Substitutions in a nanobody against an Rv3651-like N-terminal domain

Target, an Rv3651-like N-terminal domain-containing protein from Actinomycetes: MPEPVVLQKLLTGAVAAAIVEAGSDHVGGYVTLASEVASLRTPRQLLAAYGVDGAPEFADVVRFEQPRLATLARPGPAERPWQTFPSGFLLGDSLARVWVMGRTRYSYGAEYWRIRADGEQKCLSNYAGVARGWAGARQWRPPSPIVGTMARWRGGEFFADVRADLVLLSAITGDGPSGFEQVRPGAWVSTVPASECEIFERVFTAEVDGVPVRLLRRSASQARVLLLSDDPAEAEGIGATLVEPGVYEAIVETSRLANTQGVENQLTGAAE

Starting nanobody, numbered sequentially along the chain: EVQLVESGGGLVQAGGSLRLSCVASGIALDSEWNAWYRQPPGNERDWVATITDDGTFYADSVKGRFTVSRDNAKNTLYLQMNSLEPEDTATYYCWDDLHEIWGQGTLVTVSS

The two are predicted to dock like this:
Amino acid sequence: MPEPVVLQKLLTGAVAAAIVEAGSDHVGGYVTLASEVASLRTPRQLLAAYGVDGAPEFADVVRFEQPRLATLARPGPAERPWQTFPSGFLLGDSLARVWVMGRTRYSYGAEYWRIRADGEQKCLSNYAGVARGWAGARQWRPPSPIVGTMARWRGGEFFADVRADLVLLSAITGDGPSGFEQVRPGAWVSTVPASECEIFERVFTAEVDGVPVRLLRRSASQARVLLLSDDPAEAEGIGATLVEPGVYEAIVETSRLANTQGVENQLTGAAE
Amino acid sequence: EVQLVESGGGLVQAGGSLRLSCVASGIALDSEWNAWYRQPPGNERDWVATITDDGTFYADSVKGRFTVSRDNAKNTLYLQMNSLEPEDTATYYCWDDLHEIWGQGTLVTVSS
């Protein structure tokens, strides 16, 4: 089997806080292949590669296997006044590429690293799947069933963390399924063979005033949506805010959602 | 303006009861889940209770004594606290997951 693709994501302060303070396991937006940027060893080098000025005392990154259903796209070539990440950059004579990853959950075993100006690198946390979350985070945030990998197993649906030929199933419910172990109130786990699972991701898209969006979380009256473009004018038009470079989100009333569609992206052929 | 405002805190004798309220404005309290947390003096914020459409969940330290509920008509999250103990002394916060916001907190002091 080929080695898994490992991604590296440079964290803004807000994204780092979403992990450490809020326990968020959502990921997307700009990433690099970890192998292509391995020579970047200081905060200054990391920021400079993304076109960001500064030499802070530390920079935080997450290193994680590309989630099985996540896709990578090239960033758009649009010129924007606040675009700070290049579509790629030179390391010596080689081009290191910046990719845009669709919103999903971090893979099991994702590592949160702090890289200091003096060269020290320290792993501060690991992601242990949906039910257990980030080690040492101040909160555990329940997952969204419309972001990240799910599994069907023996007639039930579960959150899923794929681990080679195994799947860590998670159920978020008051009464745990038979045979599951409770790891926190309302969260239950079981490890099963991947061959027993249908693995998929459920994605909902819609339009807000004609602007394409993806739903991330919802209630009866409102939804948190992700702008499907990185166009700041479209973002402003629907009241979306920049949550990290290239990523805009809004909270909208469900009555403003038009042409809502759901798709299940199956893990097919990729199991090879 | 989007806000969560807690109230109902105060001084109470051990064994007593309080009901906390969290009133939302600018948003609806109808998220997939809402929660109560508490911060004891000099300590970090701890999870207390969660309410979802599918049920309620409680920290072991409060099970059987605390009850979380929501009233959509009043746009309010409640925490009924019975059989209070001095260890329940804390500032209590409500949380809305969809909007990722905290309330301002309400202080509960339980005297022995």

All structures and binding outcomes here were computational predictions, and none was measured.

Trial 1. E32W and H99I were made together. Binder E32 in CDR1 had grazed target P143, P145 and R218, while H99 in CDR3 had hydrogen-bonded to target Q222 and rested against I251. Predicted affinity fell sharply, and the starting design remained the running best. No reliable pose emerged. Isoleucine cannot make histidine's hydrogen bond, but the bulky tryptophan could also have been responsible.

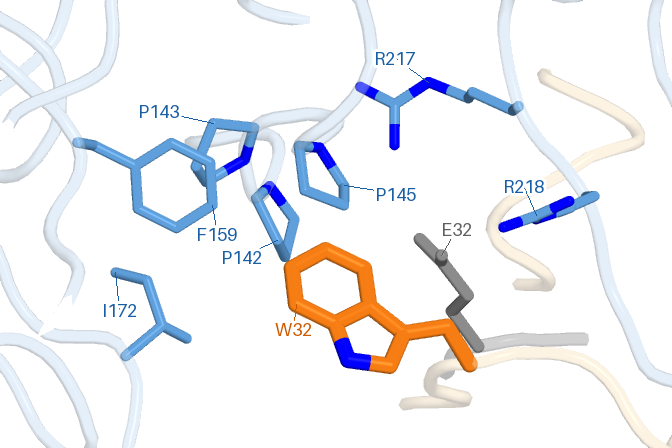
E32W near target P143, P145 and R218, with the old side chain gray, the new one orange and target residues blue. Dashes in these pictures mark polar contacts in a single prediction; the text follows the consensus of the predictions, so the two can differ.

Trial 2. G55S changed a CDR2 glycine that had no consistent target contact. Predicted binding came out stronger than for the running best, and the substitution was kept. The serine lightly touched target G174. A small polar side chain may suit the exposed backbone there, or may have steadied the binder's loop.

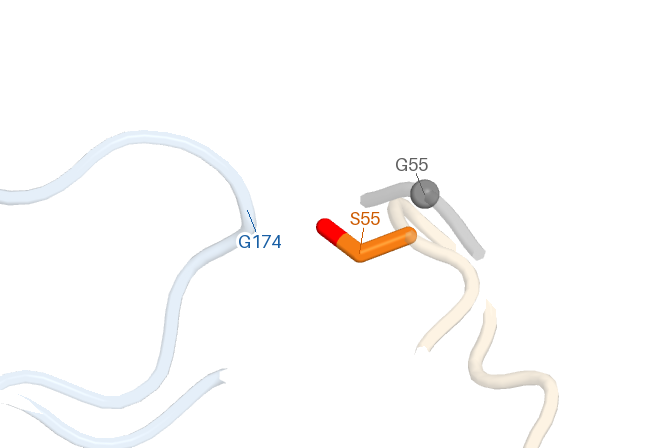
G55S beside target G174.

Trial 3. A28I enlarged a CDR1 residue that had brushed target S221 and Q222. The predicted affinity marked a decline from the running best, and A28 stayed. Isoleucine made the same faint contacts, so they did not explain the loss.

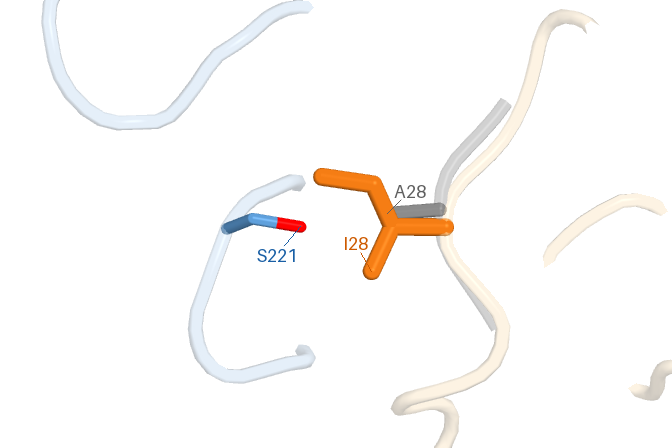
A28I beside target S221.

Trial 4. F57Q replaced the CDR2 ring that lay against target I172, T173, G174 and G186. The model suggested that it severely hindered recognition of the target, and it was dropped. Glutamine reached only T173 and G174. Binder Y37 lost its contacts with target Q139, and binder E44 its salt bridge to target R138, although some packing appeared elsewhere. A flexible, polar side chain probably covered this patch less well than a flat, nonpolar ring.

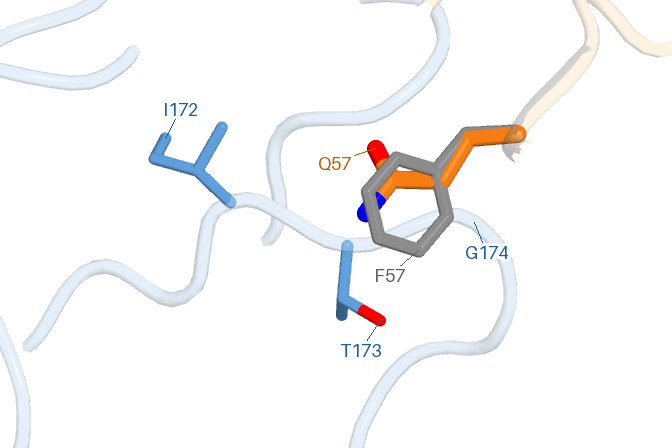
F57Q near target I172, T173 and G174, with the old binder superimposed on the new pose.

Trial 5. E32Y and W33V changed adjacent CDR1 residues. Binder E32 had skimmed target P145, R217, R218 and S219, and W33 had packed against target P142. Predicted affinity rose greatly, and both substitutions joined the running best. Y32 only grazed target R218 and S219, while V33 kept the P142 contact. Packing against target T173 passed from binder F57 to S55. The smaller valine may have let the loops settle differently, but neither substitution could be credited alone.

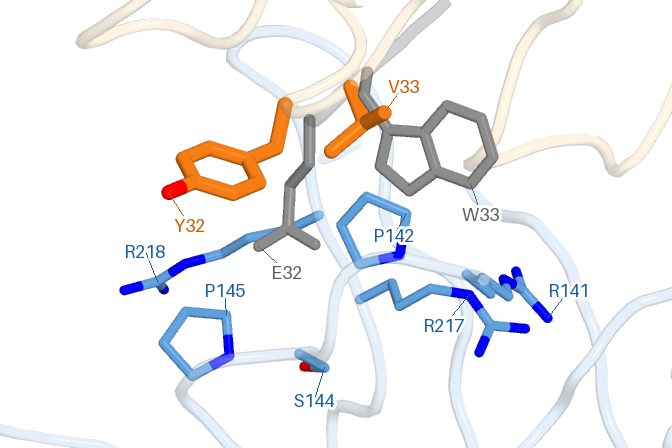
W33V and E32Y near target R141, P142, R217 and R218.

Trial 6. A28P was paired with F57I. Binder A28 had just reached target S221, and F57 had covered target W140, I172, P185 and G186. Binding was computed to be much weaker than for the running best, and neither was kept. Proline packed against target Q222, but isoleucine retained only P185 and G186, and binder S55 lost target T173. Hydrophobicity without the ring's breadth may have been insufficient, though proline could also have distorted CDR1.

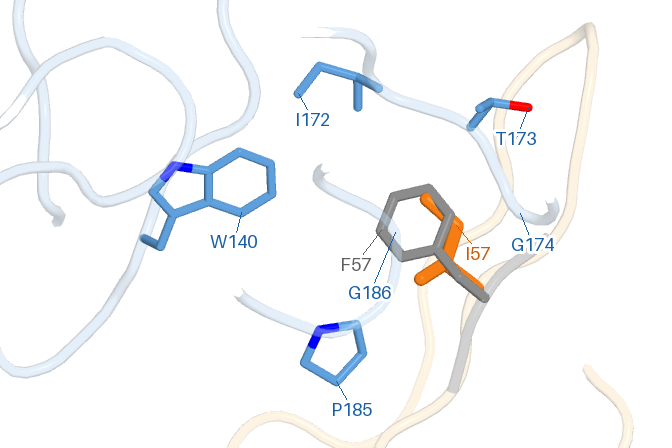
F57I near target W140, I172, P185 and G186.

Trial 7. D30E and F57Y each enlarged a side chain slightly. Binder D30 in CDR1 had hydrogen-bonded to target S219 and S221, including the S221 backbone, and F57 had lain against target W140, I172, P185 and G186. Predicted affinity showed a steep decline from the running best, so both were discarded. E30 hydrogen-bonded only to the S221 side chain. Y57 touched target T173 but lost W140 and I172. Binder Y32 gained packing, while S55 and L98 lost some. Either the longer acid or the added hydroxyl may have upset a close fit.

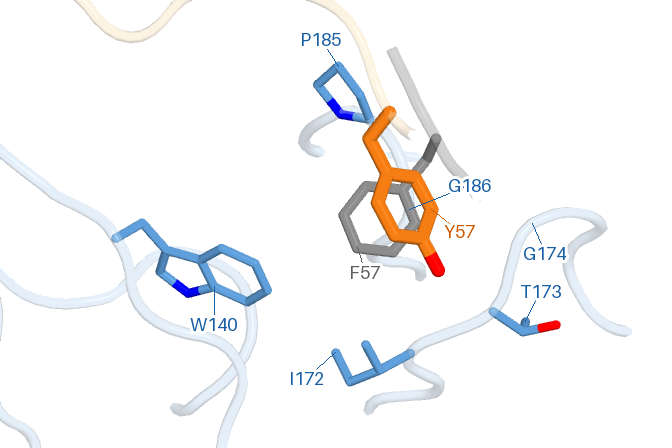
F57Y near target W140, I172, T173 and P185.

Trial 8. S55G and F57S shrank two CDR2 residues. Binder S55 had packed against target T173 and hydrogen-bonded to the G174 backbone, while F57 had contacted target W140, I172, P185 and G186. The model suggested greatly impaired recognition, and the running best stood. The variant could not be placed with confidence, plausibly because CDR2 had given up both a hydrogen bond and its main packing surface.

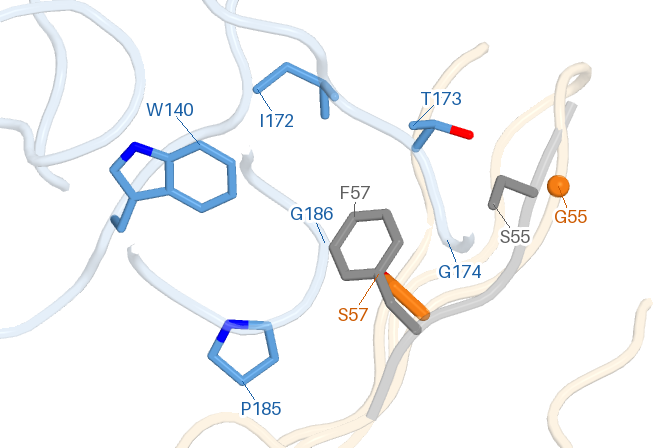
F57S and S55G near target I172, T173, G174 and P185.

Trial 9. L98W altered a CDR3 leucine that sat against target R217, Q222, A223 and R224, with its backbone hydrogen-bonded to R224. Predicted affinity dropped steeply, and L98 was retained. No dependable pose was found. Leucine could nestle against the aliphatic parts of these target side chains, whereas the rigid indole was probably too large.

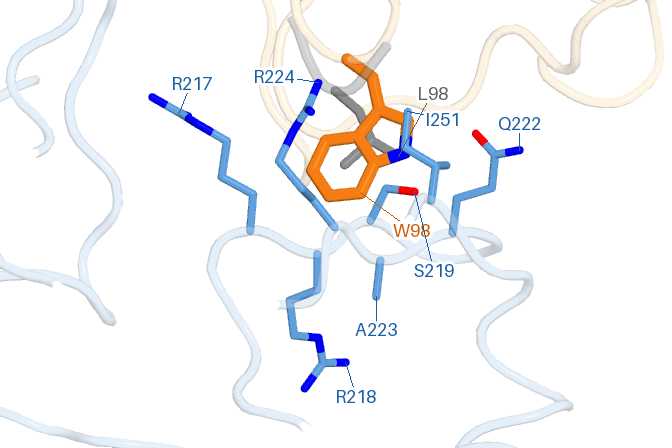
L98W among target R217, Q222, A223 and R224.

Trial 10. F57H was combined with D97Y. Binder F57 had packed against target W140, I172, P185 and G186, and D97 in CDR3 had held target R141 through a salt bridge and a backbone hydrogen bond. Modelled binding came out far weaker than for the running best, and both were set aside. The pose was uncertain. Losing the charge opposite R141 and making the CDR2 ring polar were both plausible causes.

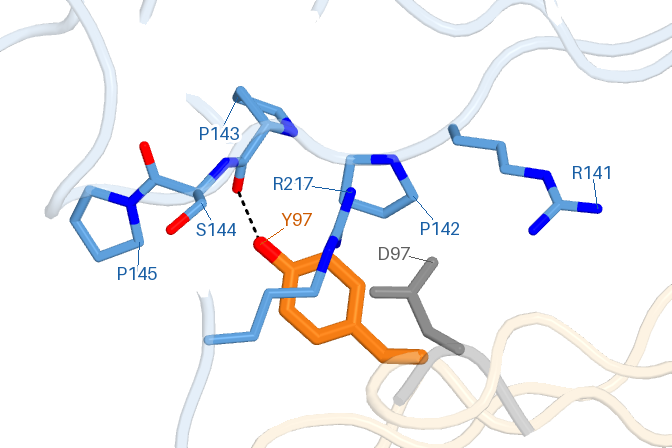
D97Y near target R141, P142 and R217.

Trial 11. V33Y was made with S55G. Binder V33 had touched target P142, and S55 had contacted target T173 and hydrogen-bonded to the G174 backbone. The affinity prediction was a large decline from the running best, and the pair was not adopted. Y33 packed against target P142 and P143 and hydrogen-bonded to the P143 backbone, while G55 made no lasting contact. Given trial 2, removing the serine was the likelier cause.

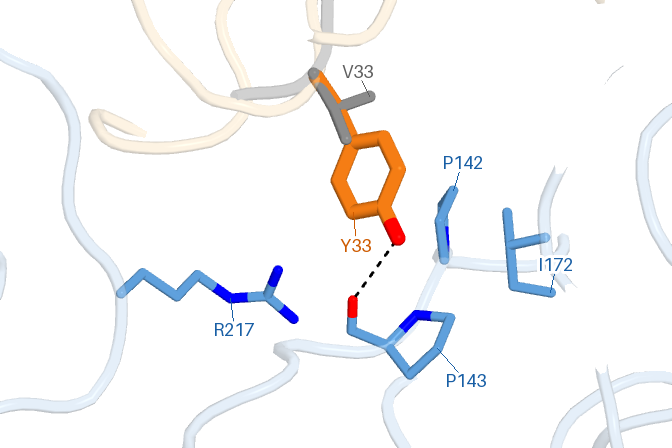
V33Y near target P142 and P143.

Trial 12. D30T and S55F replaced two hydrogen-bonding residues: binder D30 had engaged target S219 and S221, and S55 the target G174 backbone, alongside T173. The model indicated much poorer recognition, and neither was carried forward. T30 had no stable contact, and F55 kept only the T173 packing. Binder Y32 gained packing and a hydrogen bond with target R217, which apparently could not offset the lost polar contacts.

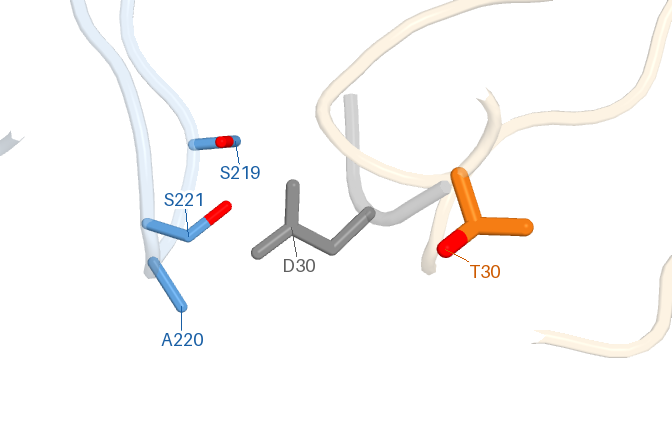
D30T near target S219, A220 and S221.

Trial 13. D54E and S55Y were made in CDR2. Binder D54 had no regular target contact, while S55 had touched target T173 and hydrogen-bonded to the G174 backbone. Predicted affinity went down substantially, leaving the running best unchanged. E54 also stayed clear of the target. Y55 packed against target T173 and G174 without the hydrogen bond, perhaps because its hydroxyl sat too far out, although a cost from D54E could not be excluded.

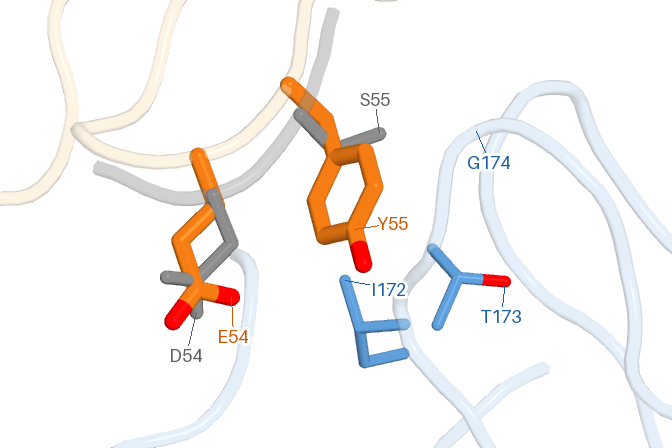
S55Y and D54E near target I172, T173 and G174.

Trial 14. V33Y was paired with N34L in CDR1. Binder V33 had rested on target P142, and N34 had made no persistent target contact. Predicted binding came out stronger, and this variant became the running best. Y33 kept the P142 packing and again hydrogen-bonded to the target P143 backbone, while binder S55 lost its packing against target T173. L34 did not engage the target. The added hydrogen bond may have helped, as may an effect of leucine within the nanobody, but the two were not separated.

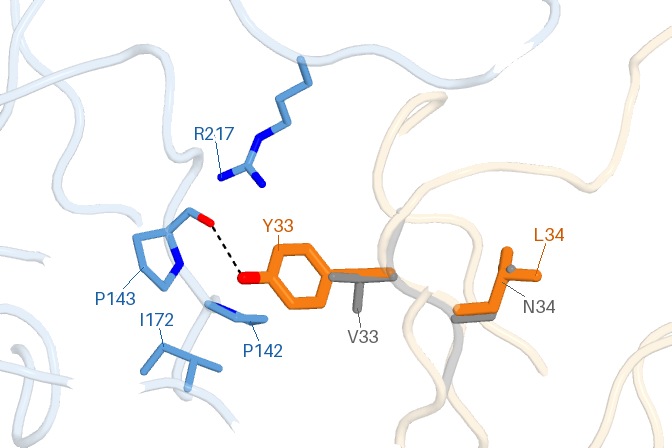
V33Y and N34L near target P142 and P143.

Trial 15. D30Y and H99D were introduced together. Binder D30 had hydrogen-bonded to target S219 and S221, and H99 had hydrogen-bonded to target Q222 and leaned on I251. Computed affinity fell far below that of the running best, and both were rejected. No trustworthy pose resulted. Tyrosine probably could not reproduce the compact acid's hydrogen bonds, and aspartate may have been a poor neighbor for the nonpolar I251.

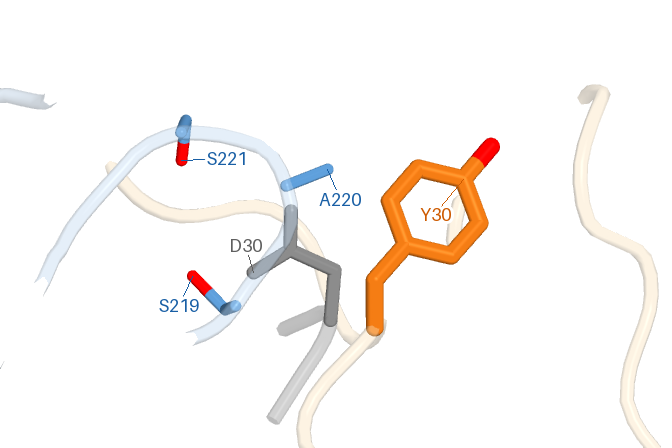
D30Y near target S219, A220 and S221.

Trial 16. A28L accompanied D97E. Binder A28 had grazed target S221 and Q222, and D97 had formed salt bridges with target R141 and R217, plus a backbone hydrogen bond to R141. The model suggested that recognition was strongly hindered, and neither was kept. L28 packed against target S221, and E97 preserved those polar contacts while adding packing. Binder W95 gained contact with target R141 and P142, but binder F57 lost target G174 and binder L98 lost target A223. These shifts did not clearly explain so large a loss.

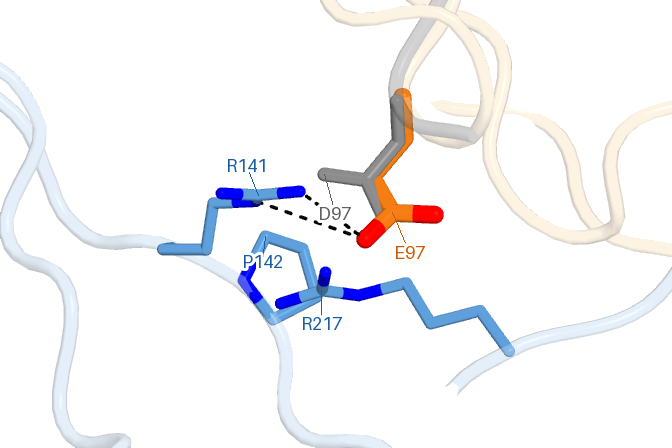
D97E near target R141, P142 and R217.

The overall best design came from trial 14 and carried E32Y, W33Y, N34L and G55S. It had a confidently modelled interface and was predicted to bind far more strongly than the starting nanobody.

Final sequence: EVQLVESGGGLVQAGGSLRLSCVASGIALDSYYLAWYRQPPGNERDWVATITDDSTFYADSVKGRFTVSRDNAKNTLYLQMNSLEPEDTATYYCWDDLHEIWGQGTLVTVSS

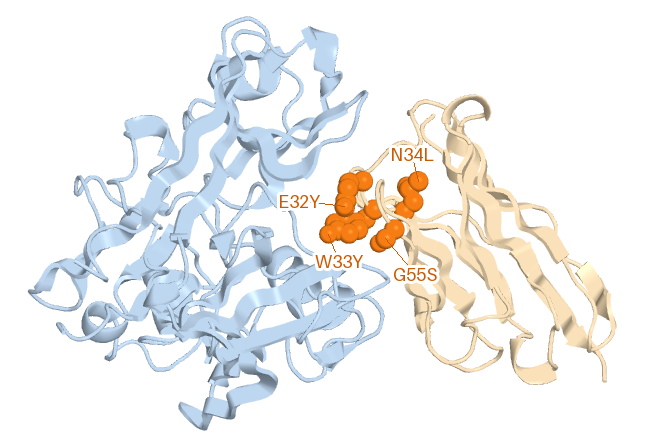
The final complex, with the target pale blue, the binder pale orange and side chains that differ from the start as orange spheres.

Against this target, the predictions favored an acidic CDR3 facing a cluster of arginines, with binder D97 paired to target R141 and R217, and binder E100 to target R141 and R224. Between the acids, binder L98 supplied medium-sized aliphatic packing, and H99 both hydrogen-bonded to target Q222 and touched I251. In CDR2, they favored phenylalanine at 57 over target I172, G174, P185 and G186, and a small hydroxyl at 55 for the G174 backbone. In CDR1, they favored a short acid at 30 for target S219 and S221 and, as a set, Y32, Y33 and L34, with Y33 engaging target P142 and P143. Framework Y37, E44 and W47 met target Q139, R138 and P185, respectively, but were never varied.

The clearest things to avoid, each tested alone, were tryptophan at binder position 98, glutamine at 57 and, less severely, isoleucine at 28. Every other variant that replaced F57, S55, D30, D97 or H99 was also predicted to bind much more weakly, even when the change was conservative, though each carried a second substitution that may have shared the cost.